Client: The target is a membrane protein from Salmonella enterica: MRQYTINNEFIYNESLREIISLHDKKVLKVTLMRARCLSYLFENAYKKLITREMISHAVWGERSQFVSDANLTQLLYLLRRDLQQIGLFELFVTLPQAGDKNR

The starting minibinder is: NETKEETAKRLAQEVIVKVEDAVEQFGMNPKEAKEARKLLKKELKKVEKNPGGAEEELKKRKKAVEEAKKAPNAKAFLKLFRKKLKEN

A model of the two together, with the target as the first chain:
């Protein structure tokens, strides 16, 4: 079970597909595909470039070749909206990374 | 220590998320997505009319979505989802 701590303000729980605000204890449940996207971004934040094709493959696997570019655009829009709803306003901005413990 | 009303709201949200999972999983076009959401909206209205049984009715709808998500594509999902909803 993996958890990611974001700016000491949020916890993303991959198994539960939940983002928890540590400030007000608000819980946001995300869809499976959005959770896969989040996990990919956290695990690969060290990379200089993350392409749409890389994200699509992480989200849909082999089915990515059958998913339209419009579906990916909508997924990213909805993920950004989810993050903004809980107070994370920068989609794809550098996330808390390797040097941080218990975040 | 969750009240019955709180449990029903949580379960309803879970079913809503499960339907959105399917929309995204199958890459549904706008027409297919609208149909999936319309089916769920009708079912949630039925559950609201039976507040005393809401938890059990919502568990049935959650199971119906999970079974329909085993379908190979969006068209099959919608057909199976409708079928499972009628069985309840």
């Amino acid at each position: 079970m993996r958890q990611y701590t974001i700016n000491n303000e949020f916890i993303y729980n991959e198994s539960l597909r939940e983002i928890i605000s540590l400030h007000d204890k608000k819980v946001l449940k995300v869809t499976l595909m959005r959770a896969r996207c989040l996990s990919y971004l956290f695990e690969n934040a060290y990379k200089k470039l993350i392409t749409r094709e890389m994200i699509s493959h992480a989200v849909w696997g082999e089915r990515s070749q059958f998913v339209s570019d419009a579906n990916l655009t909508q997924l990213l829009y909805l993920l950004r909206r989810d993050l903004q709803q809980i107070g994370l306003f920068e989609l794809f901005v550098t996330l808390p990374q390797a040097g941080d413990k218990n975040r | 220590n969750e009240t019955k009303e709180e449990t029903a709201k949580r379960l309803a949200q879970e079913v809503i998320v499960k339907v959105e999972d399917a929309v995204e999983q199958f890459g549904m076009n706008p027409k297919e997505a609208k149909e999936a959401r319309k089916l769920l909206k009708k079912e949630l209205k039925k559950v609201e009319k039976n507040p005393g049984g809401a938890e059990e009715e919502l568990k049935k709808r959650k199971k119906a979505v999970e079974e329909a998500k085993k379908a190979p594509n969006a068209k099959a999902f919608l057909k199976l989802f409708r079928k499972k909803l009628k069985e309840n």

Consultant: Every structure and binding outcome here comes from prediction, and none from measurement.

Client: Round one swaps a residue in the binder's first helix: p.Glu24Leu. What happens?

Consultant: Predicted binding is reduced. Glu24 forms a salt bridge with target Arg34, hydrogen-bonds to Thr31 and rests against Met33 and Leu75, while its backbone bonds to Trp60. With leucine, no reliable complex emerges, probably because a hydrocarbon cannot replace the carboxylate's polar bonds.

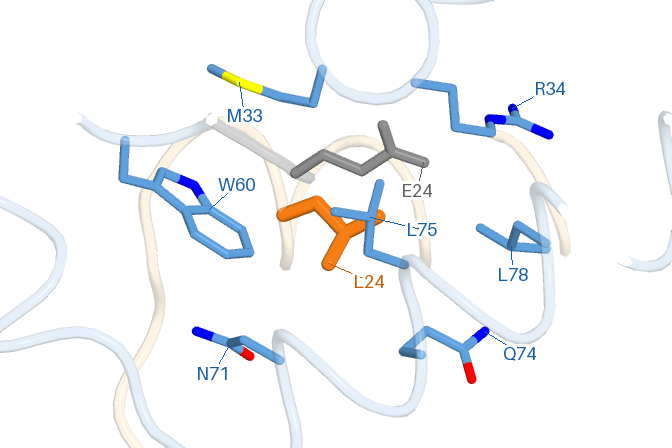
The p.Glu24Leu swap, old side chain gray and new orange, with target residues including Met33, Arg34 and Leu75 in blue. The close-ups each come from a single predicted structure, whose polar contacts are dashed; some don't hold up in repeat predictions, and the text doesn't count them.

Client: Back on the starting design, what about p.Gln25Leu + p.Glu66Lys?

Consultant: Predicted binding is essentially unchanged. Like glutamine, Leu25 leans on target Met33 and hydrogen-bonds to Arg63 through its backbone, so the side-chain amide seems dispensable. Binder position 66, in helix three, makes no lasting target contact either way.

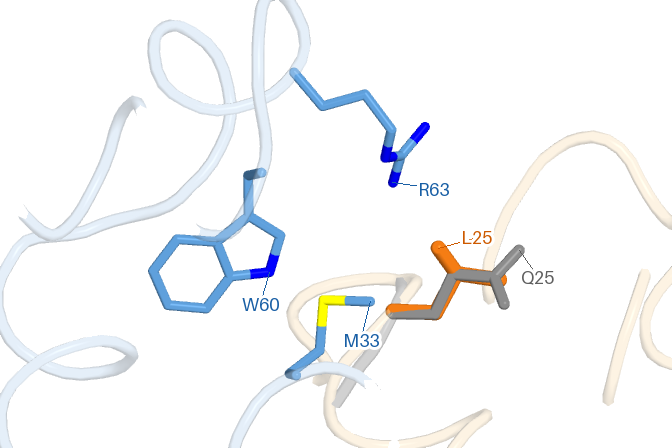
The p.Gln25Leu swap beside target Met33, Trp60 and Arg63.

Client: And p.Gln25Phe + p.Gly27Pro?

Consultant: Predicted binding is greatly improved, and this becomes the baseline. Phe25 keeps the contacts with target Met33 and Arg63. In the binder's loop, Gly27 only grazes target Asn71, whereas proline nestles against both Val67 and Asn71. Binder Phe26 also gains a backbone hydrogen bond to target Arg63. Proline may stiffen the loop in a useful shape, though the two swaps share the credit.

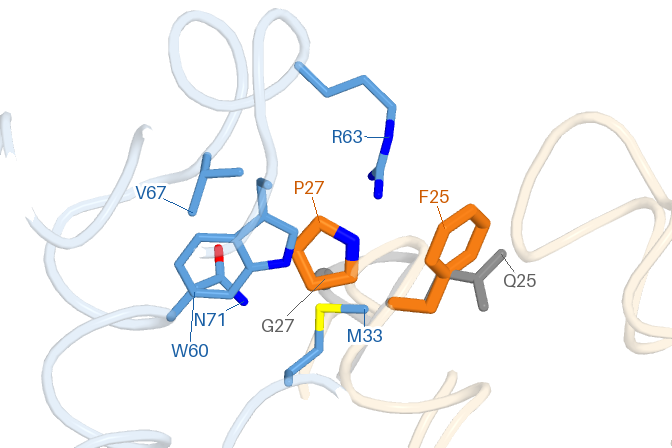
The p.Gln25Phe + p.Gly27Pro swaps near target Met33, Arg63, Val67 and Asn71.

Client: How does p.Asp21Asn + p.Glu24Pro fare on that baseline?

Consultant: It sharply reduces predicted binding, leaving no dependable placement. In the baseline, binder Asp21 pairs with target Arg17 and hydrogen-bonds to the backbone of Leu32. These swaps remove two salt-bridging charges, and proline may also distort the helix.

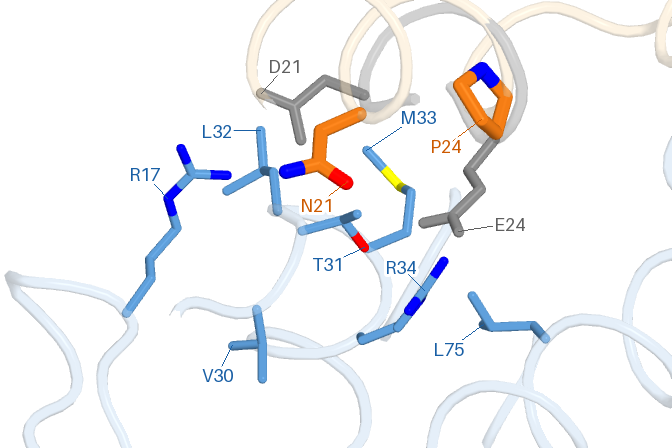
The p.Asp21Asn + p.Glu24Pro variant laid onto the earlier pose, near target Arg17, Leu32 and Arg34.

Client: Next is p.Ile16Lys + p.Pro27Met + p.Arg82Lys.

Consultant: Here predicted binding is greatly reduced. Met27 still meets target Val67 and Asn71 and also reaches Trp60, but binder Phe26 loses its backbone bond to target Arg63. Binder positions 16 and 82 stay outside the interface. Loop shape may matter more than reach, although the other swaps could contribute.

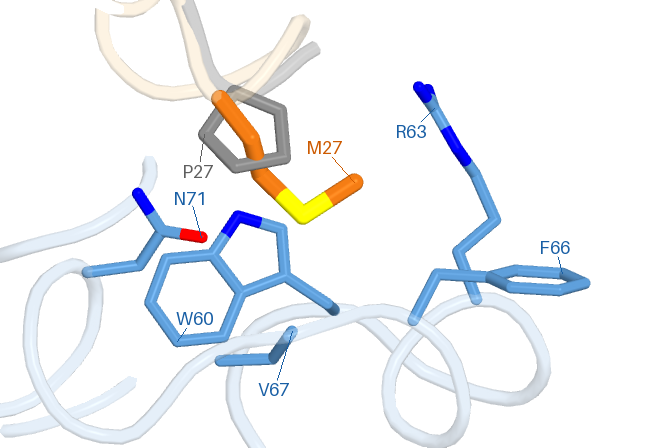
The p.Pro27Met swap among target Trp60, Arg63, Val67 and Asn71.

Client: What does p.Glu20Asn + p.Pro27Leu + p.Met28Leu do?

Consultant: It reduces predicted binding. Leu27 adds target Trp60 and Phe66 to proline's contacts, yet binder Phe26's backbone bond disappears again. Binder positions 20 and 28 also lose faint contacts with target Arg34 and Asn71, respectively. Touching more of the target does not ensure a better prediction.

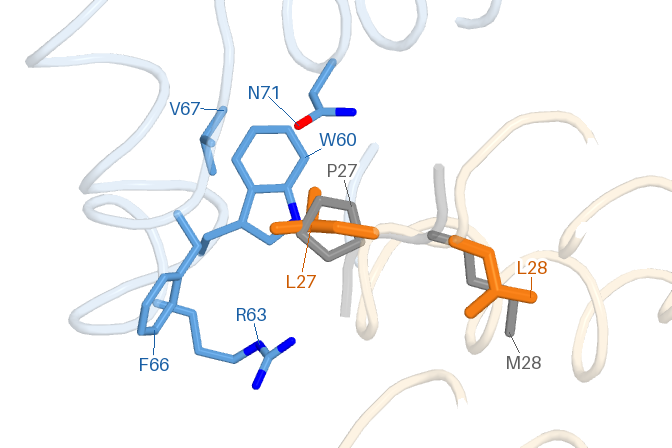
The p.Pro27Leu + p.Met28Leu swaps near target Trp60, Phe66, Val67 and Asn71.

Client: And p.Asp21Asn + p.Glu24Lys?

Consultant: Predicted binding is strongly reduced, and the complex becomes uncertain. Asparagine lacks the charge that pairs with target Arg17, while lysine puts a positive charge where target Arg34 would probably repel it.

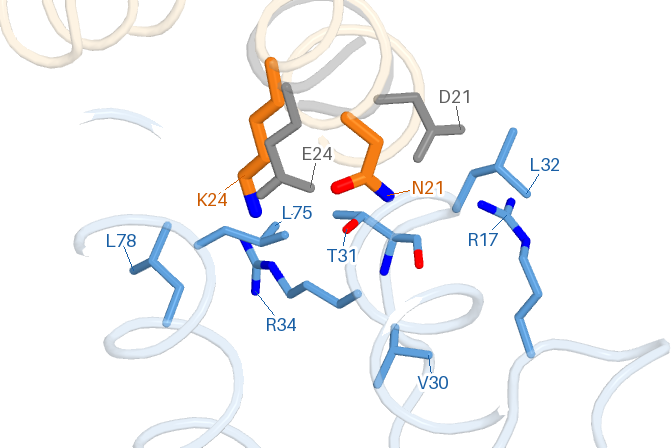
The p.Asp21Asn + p.Glu24Lys variant laid onto the earlier pose, near target Arg17, Thr31 and Arg34.

Client: How about p.Glu24Gln + p.Phe25Tyr + p.Met28Leu?

Consultant: This round greatly reduces predicted binding, with no trustworthy pose to inspect. Glutamine keeps glutamate's size and can hydrogen-bond, but cannot form the salt bridge to target Arg34. That suggests the charge matters, though the new hydroxyl at binder position 25 and the loop swap cloud the comparison.

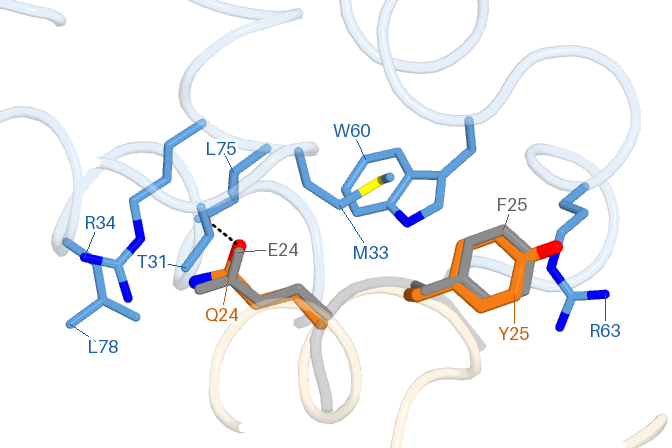
The p.Glu24Gln + p.Phe25Tyr swaps with target Thr31, Met33, Arg34 and Arg63.

Client: What comes of p.Val17Leu?

Consultant: Predicted binding is improved, so Leu17 joins the baseline. Valine at this first-helix position only brushes target Arg17, Lys29 and Val30, whereas leucine sits against Lys29 and Thr31. Its extra carbon plausibly closes a gap, since even these polar target residues offer nonpolar surface.

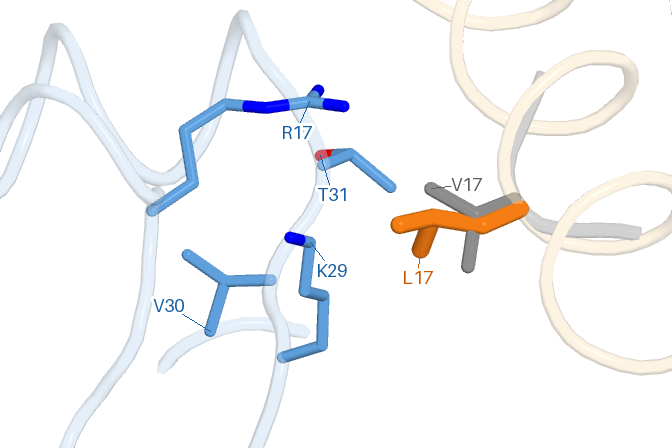
The p.Val17Leu swap beside target Arg17, Lys29, Val30 and Thr31.

Client: Then p.Glu20Tyr + p.Glu24Leu + p.Phe25Tyr?

Consultant: Predicted binding is much reduced, and the binder cannot be placed reliably. Glu20 only skims target Thr31 in the baseline, but Glu24 supplies the polar bonds to Thr31 and Arg34. Leu24 is unfavorable alone, making it the likeliest cause, though the tyrosines may contribute.

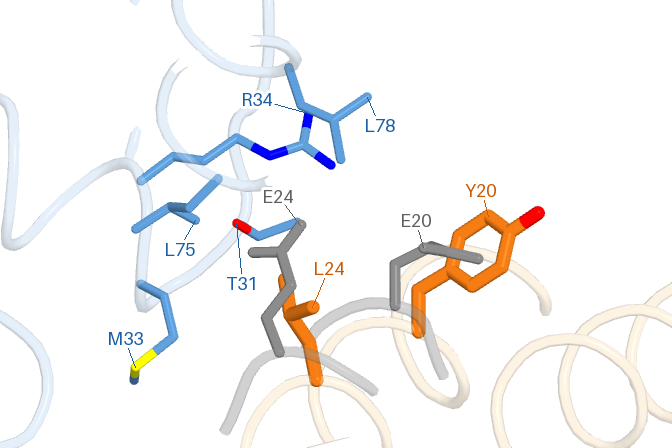
The p.Glu20Tyr + p.Glu24Leu swaps laid onto the earlier pose, near target Thr31, Arg34 and Leu75.

Client: What about p.Ile16Glu + p.Glu57Lys + p.Lys69Met?

Consultant: Together they improve predicted binding, and all three carry forward. Position 16 in helix one and positions 57 and 69 in helix three have no persistent target contact, before or after. Binder Asp21 shifts its packing from target Thr31 to Leu32, but the contacts do not really explain the gain.

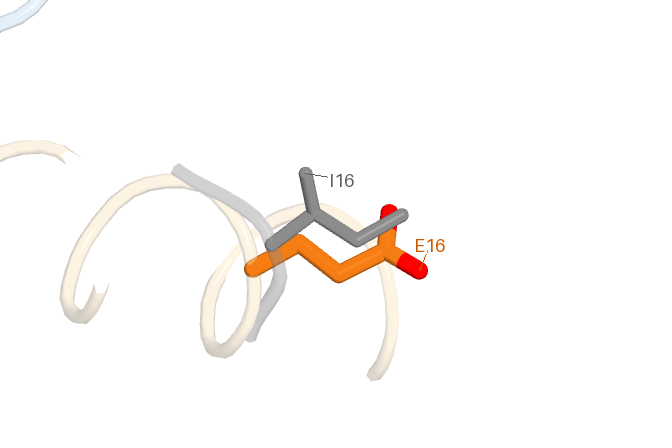
The p.Ile16Glu swap, with no target residue close enough to be drawn.

Client: Next comes p.Leu17His + p.Glu24Val + p.Phe25Tyr.

Consultant: That leaves predicted binding greatly reduced. Val24 keeps target Met33 and the backbone bond to Trp60, but loses Thr31, Arg34 and Leu75. His17 gives up target Val30, and Pro27 loses target Val67. Binder Asp21 loses its salt bridge to target Arg17, and new hydrogen bonds from Asp21 and the Tyr25 backbone apparently cannot compensate.

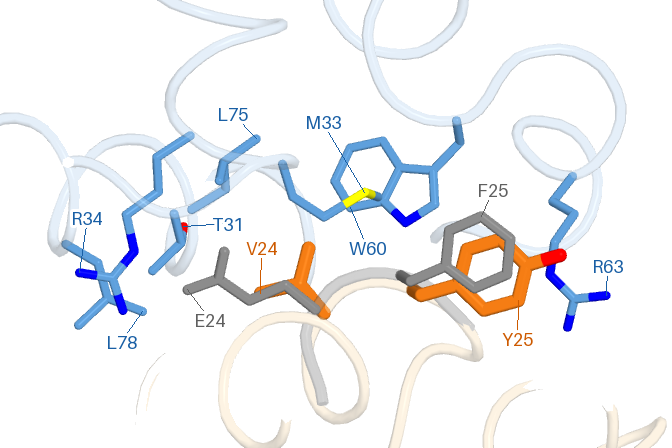
The p.Glu24Val + p.Phe25Tyr swaps near target Met33, Arg34, Trp60 and Arg63.

Client: And p.Phe25Leu + p.Phe26Tyr + p.Ala71Gln?

Consultant: Predicted binding is about the same, so the baseline stays. Leu25 keeps target Met33 but lets go of Arg63, which binder Tyr26 now rests against and loop residue Gln71 grazes. One contact may be offsetting the loss of another.

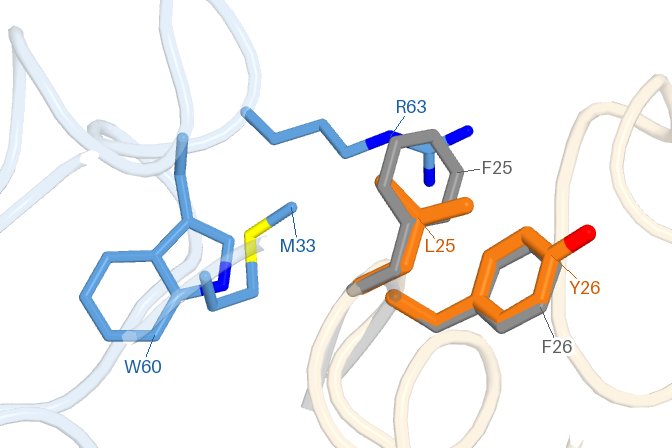
The p.Phe25Leu + p.Phe26Tyr swaps beside target Met33, Trp60 and Arg63.

Client: What does p.Phe26Tyr do alone?

Consultant: It leaves predicted binding effectively unchanged and is not kept. Phenylalanine hardly meets target Arg63 in this baseline, while tyrosine lies against it and makes a backbone hydrogen bond. Those additions bring no evident benefit.

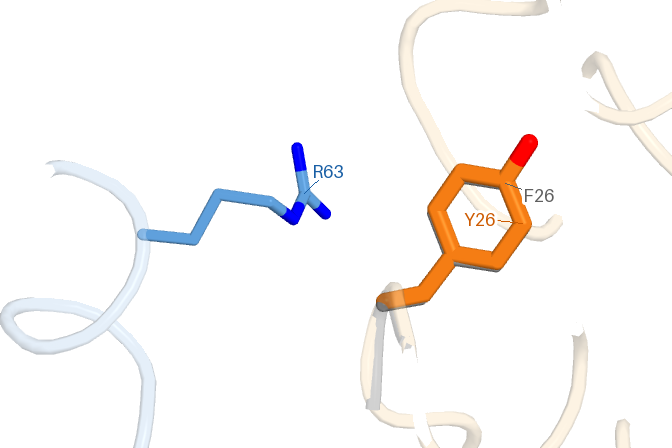
The p.Phe26Tyr swap beside target Arg63.

Client: How does p.Leu17Ala + p.Pro27Ala + p.Ala71Leu turn out?

Consultant: Predicted binding is reduced. Ala17 loses leucine's packing against target Lys29, Val30 and Thr31. Ala27 still meets target Val67 and Asn71, and binder Leu71 makes no sustained contact. Shortening position 17 is the visible loss, though a looser loop could matter too.

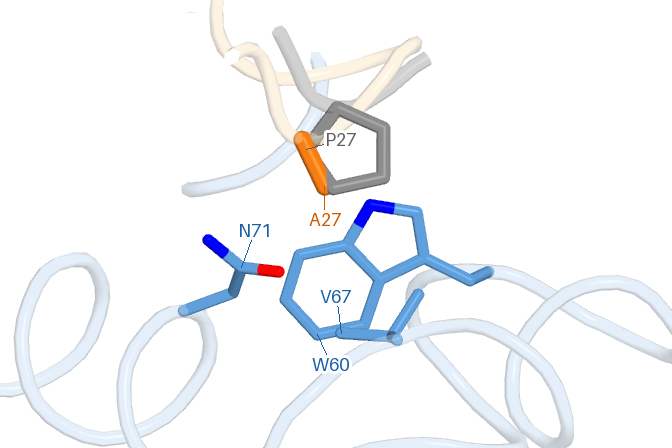
The p.Pro27Ala swap near target Trp60, Val67 and Asn71.

Client: And p.Leu17Val + p.Ala74Pro?

Consultant: This pair reduces predicted binding. Val17 retains target Lys29 but falls short of Val30 and Thr31, consistent with the earlier preference for leucine. Binder position 74 stays off the interface, although proline there might affect helix four.

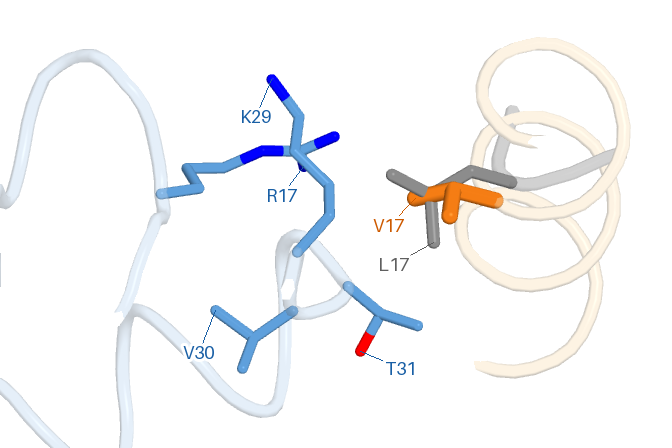
The p.Leu17Val swap beside target Arg17, Lys29, Val30 and Thr31.

Client: What about p.Leu17His + p.Glu24Met + p.Phe26Asp?

Consultant: Predicted binding is severely reduced, with no convincing complex. Methionine cannot pair with target Arg34, histidine makes the packing residue at binder position 17 more polar, and aspartate replaces an aromatic ring with a charge. Their effects cannot be separated.

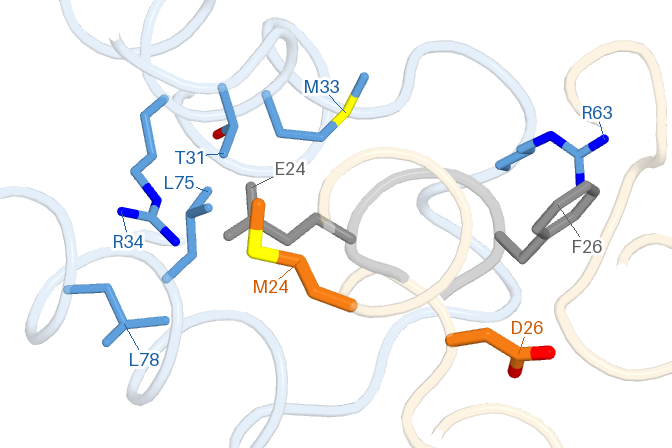
The p.Glu24Met + p.Phe26Asp swaps laid onto the earlier pose, near target Thr31, Arg34 and Arg63.

Client: Which design comes out best overall?

Consultant: The one carrying p.Ile16Glu + p.Val17Leu + p.Gln25Phe + p.Gly27Pro + p.Glu57Lys + p.Lys69Met. Its interface is confidently modelled, and predicted binding is greatly improved over the start. Its sequence is: NETKEETAKRLAQEVELKVEDAVEFFPMNPKEAKEARKLLKKELKKVEKNPGGAEEKLKKRKKAVEEAMKAPNAKAFLKLFRKKLKEN

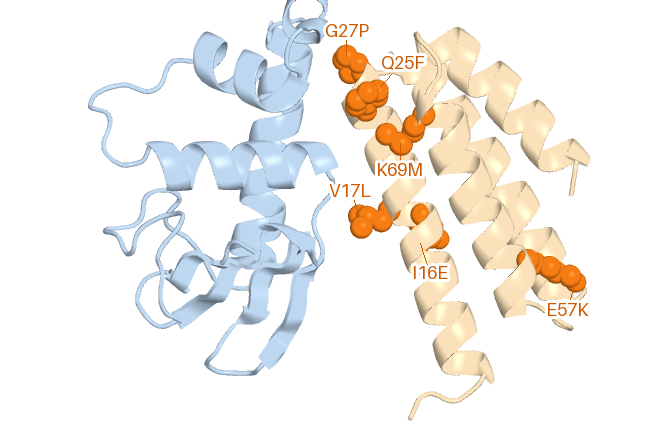
The final complex, target pale blue and binder pale orange, with side chains that differ from the start as orange spheres.

Client: So what does this target want from a binder?

Consultant: The predictions favor a helix with acidic residues flanked by nonpolar packing. Binder Glu24 is central, engaging target Thr31 and Arg34, and every round replacing it reduces predicted binding. Binder Asp21 complements target Arg17, although it is never changed alone.

On one side, they favor leucine at binder position 17, long enough to lie along target Lys29 to Thr31. On the other, they favor Phe25 against target Met33 and Arg63 together with Pro27 against target Val67 and Asn71. Leucine appears tolerated at binder position 25, as does tyrosine at 26.

They argue against removing the acids, shortening Leu17, or trading Pro27 for a longer, flexible side chain, though the evidence on proline comes only from combined swaps.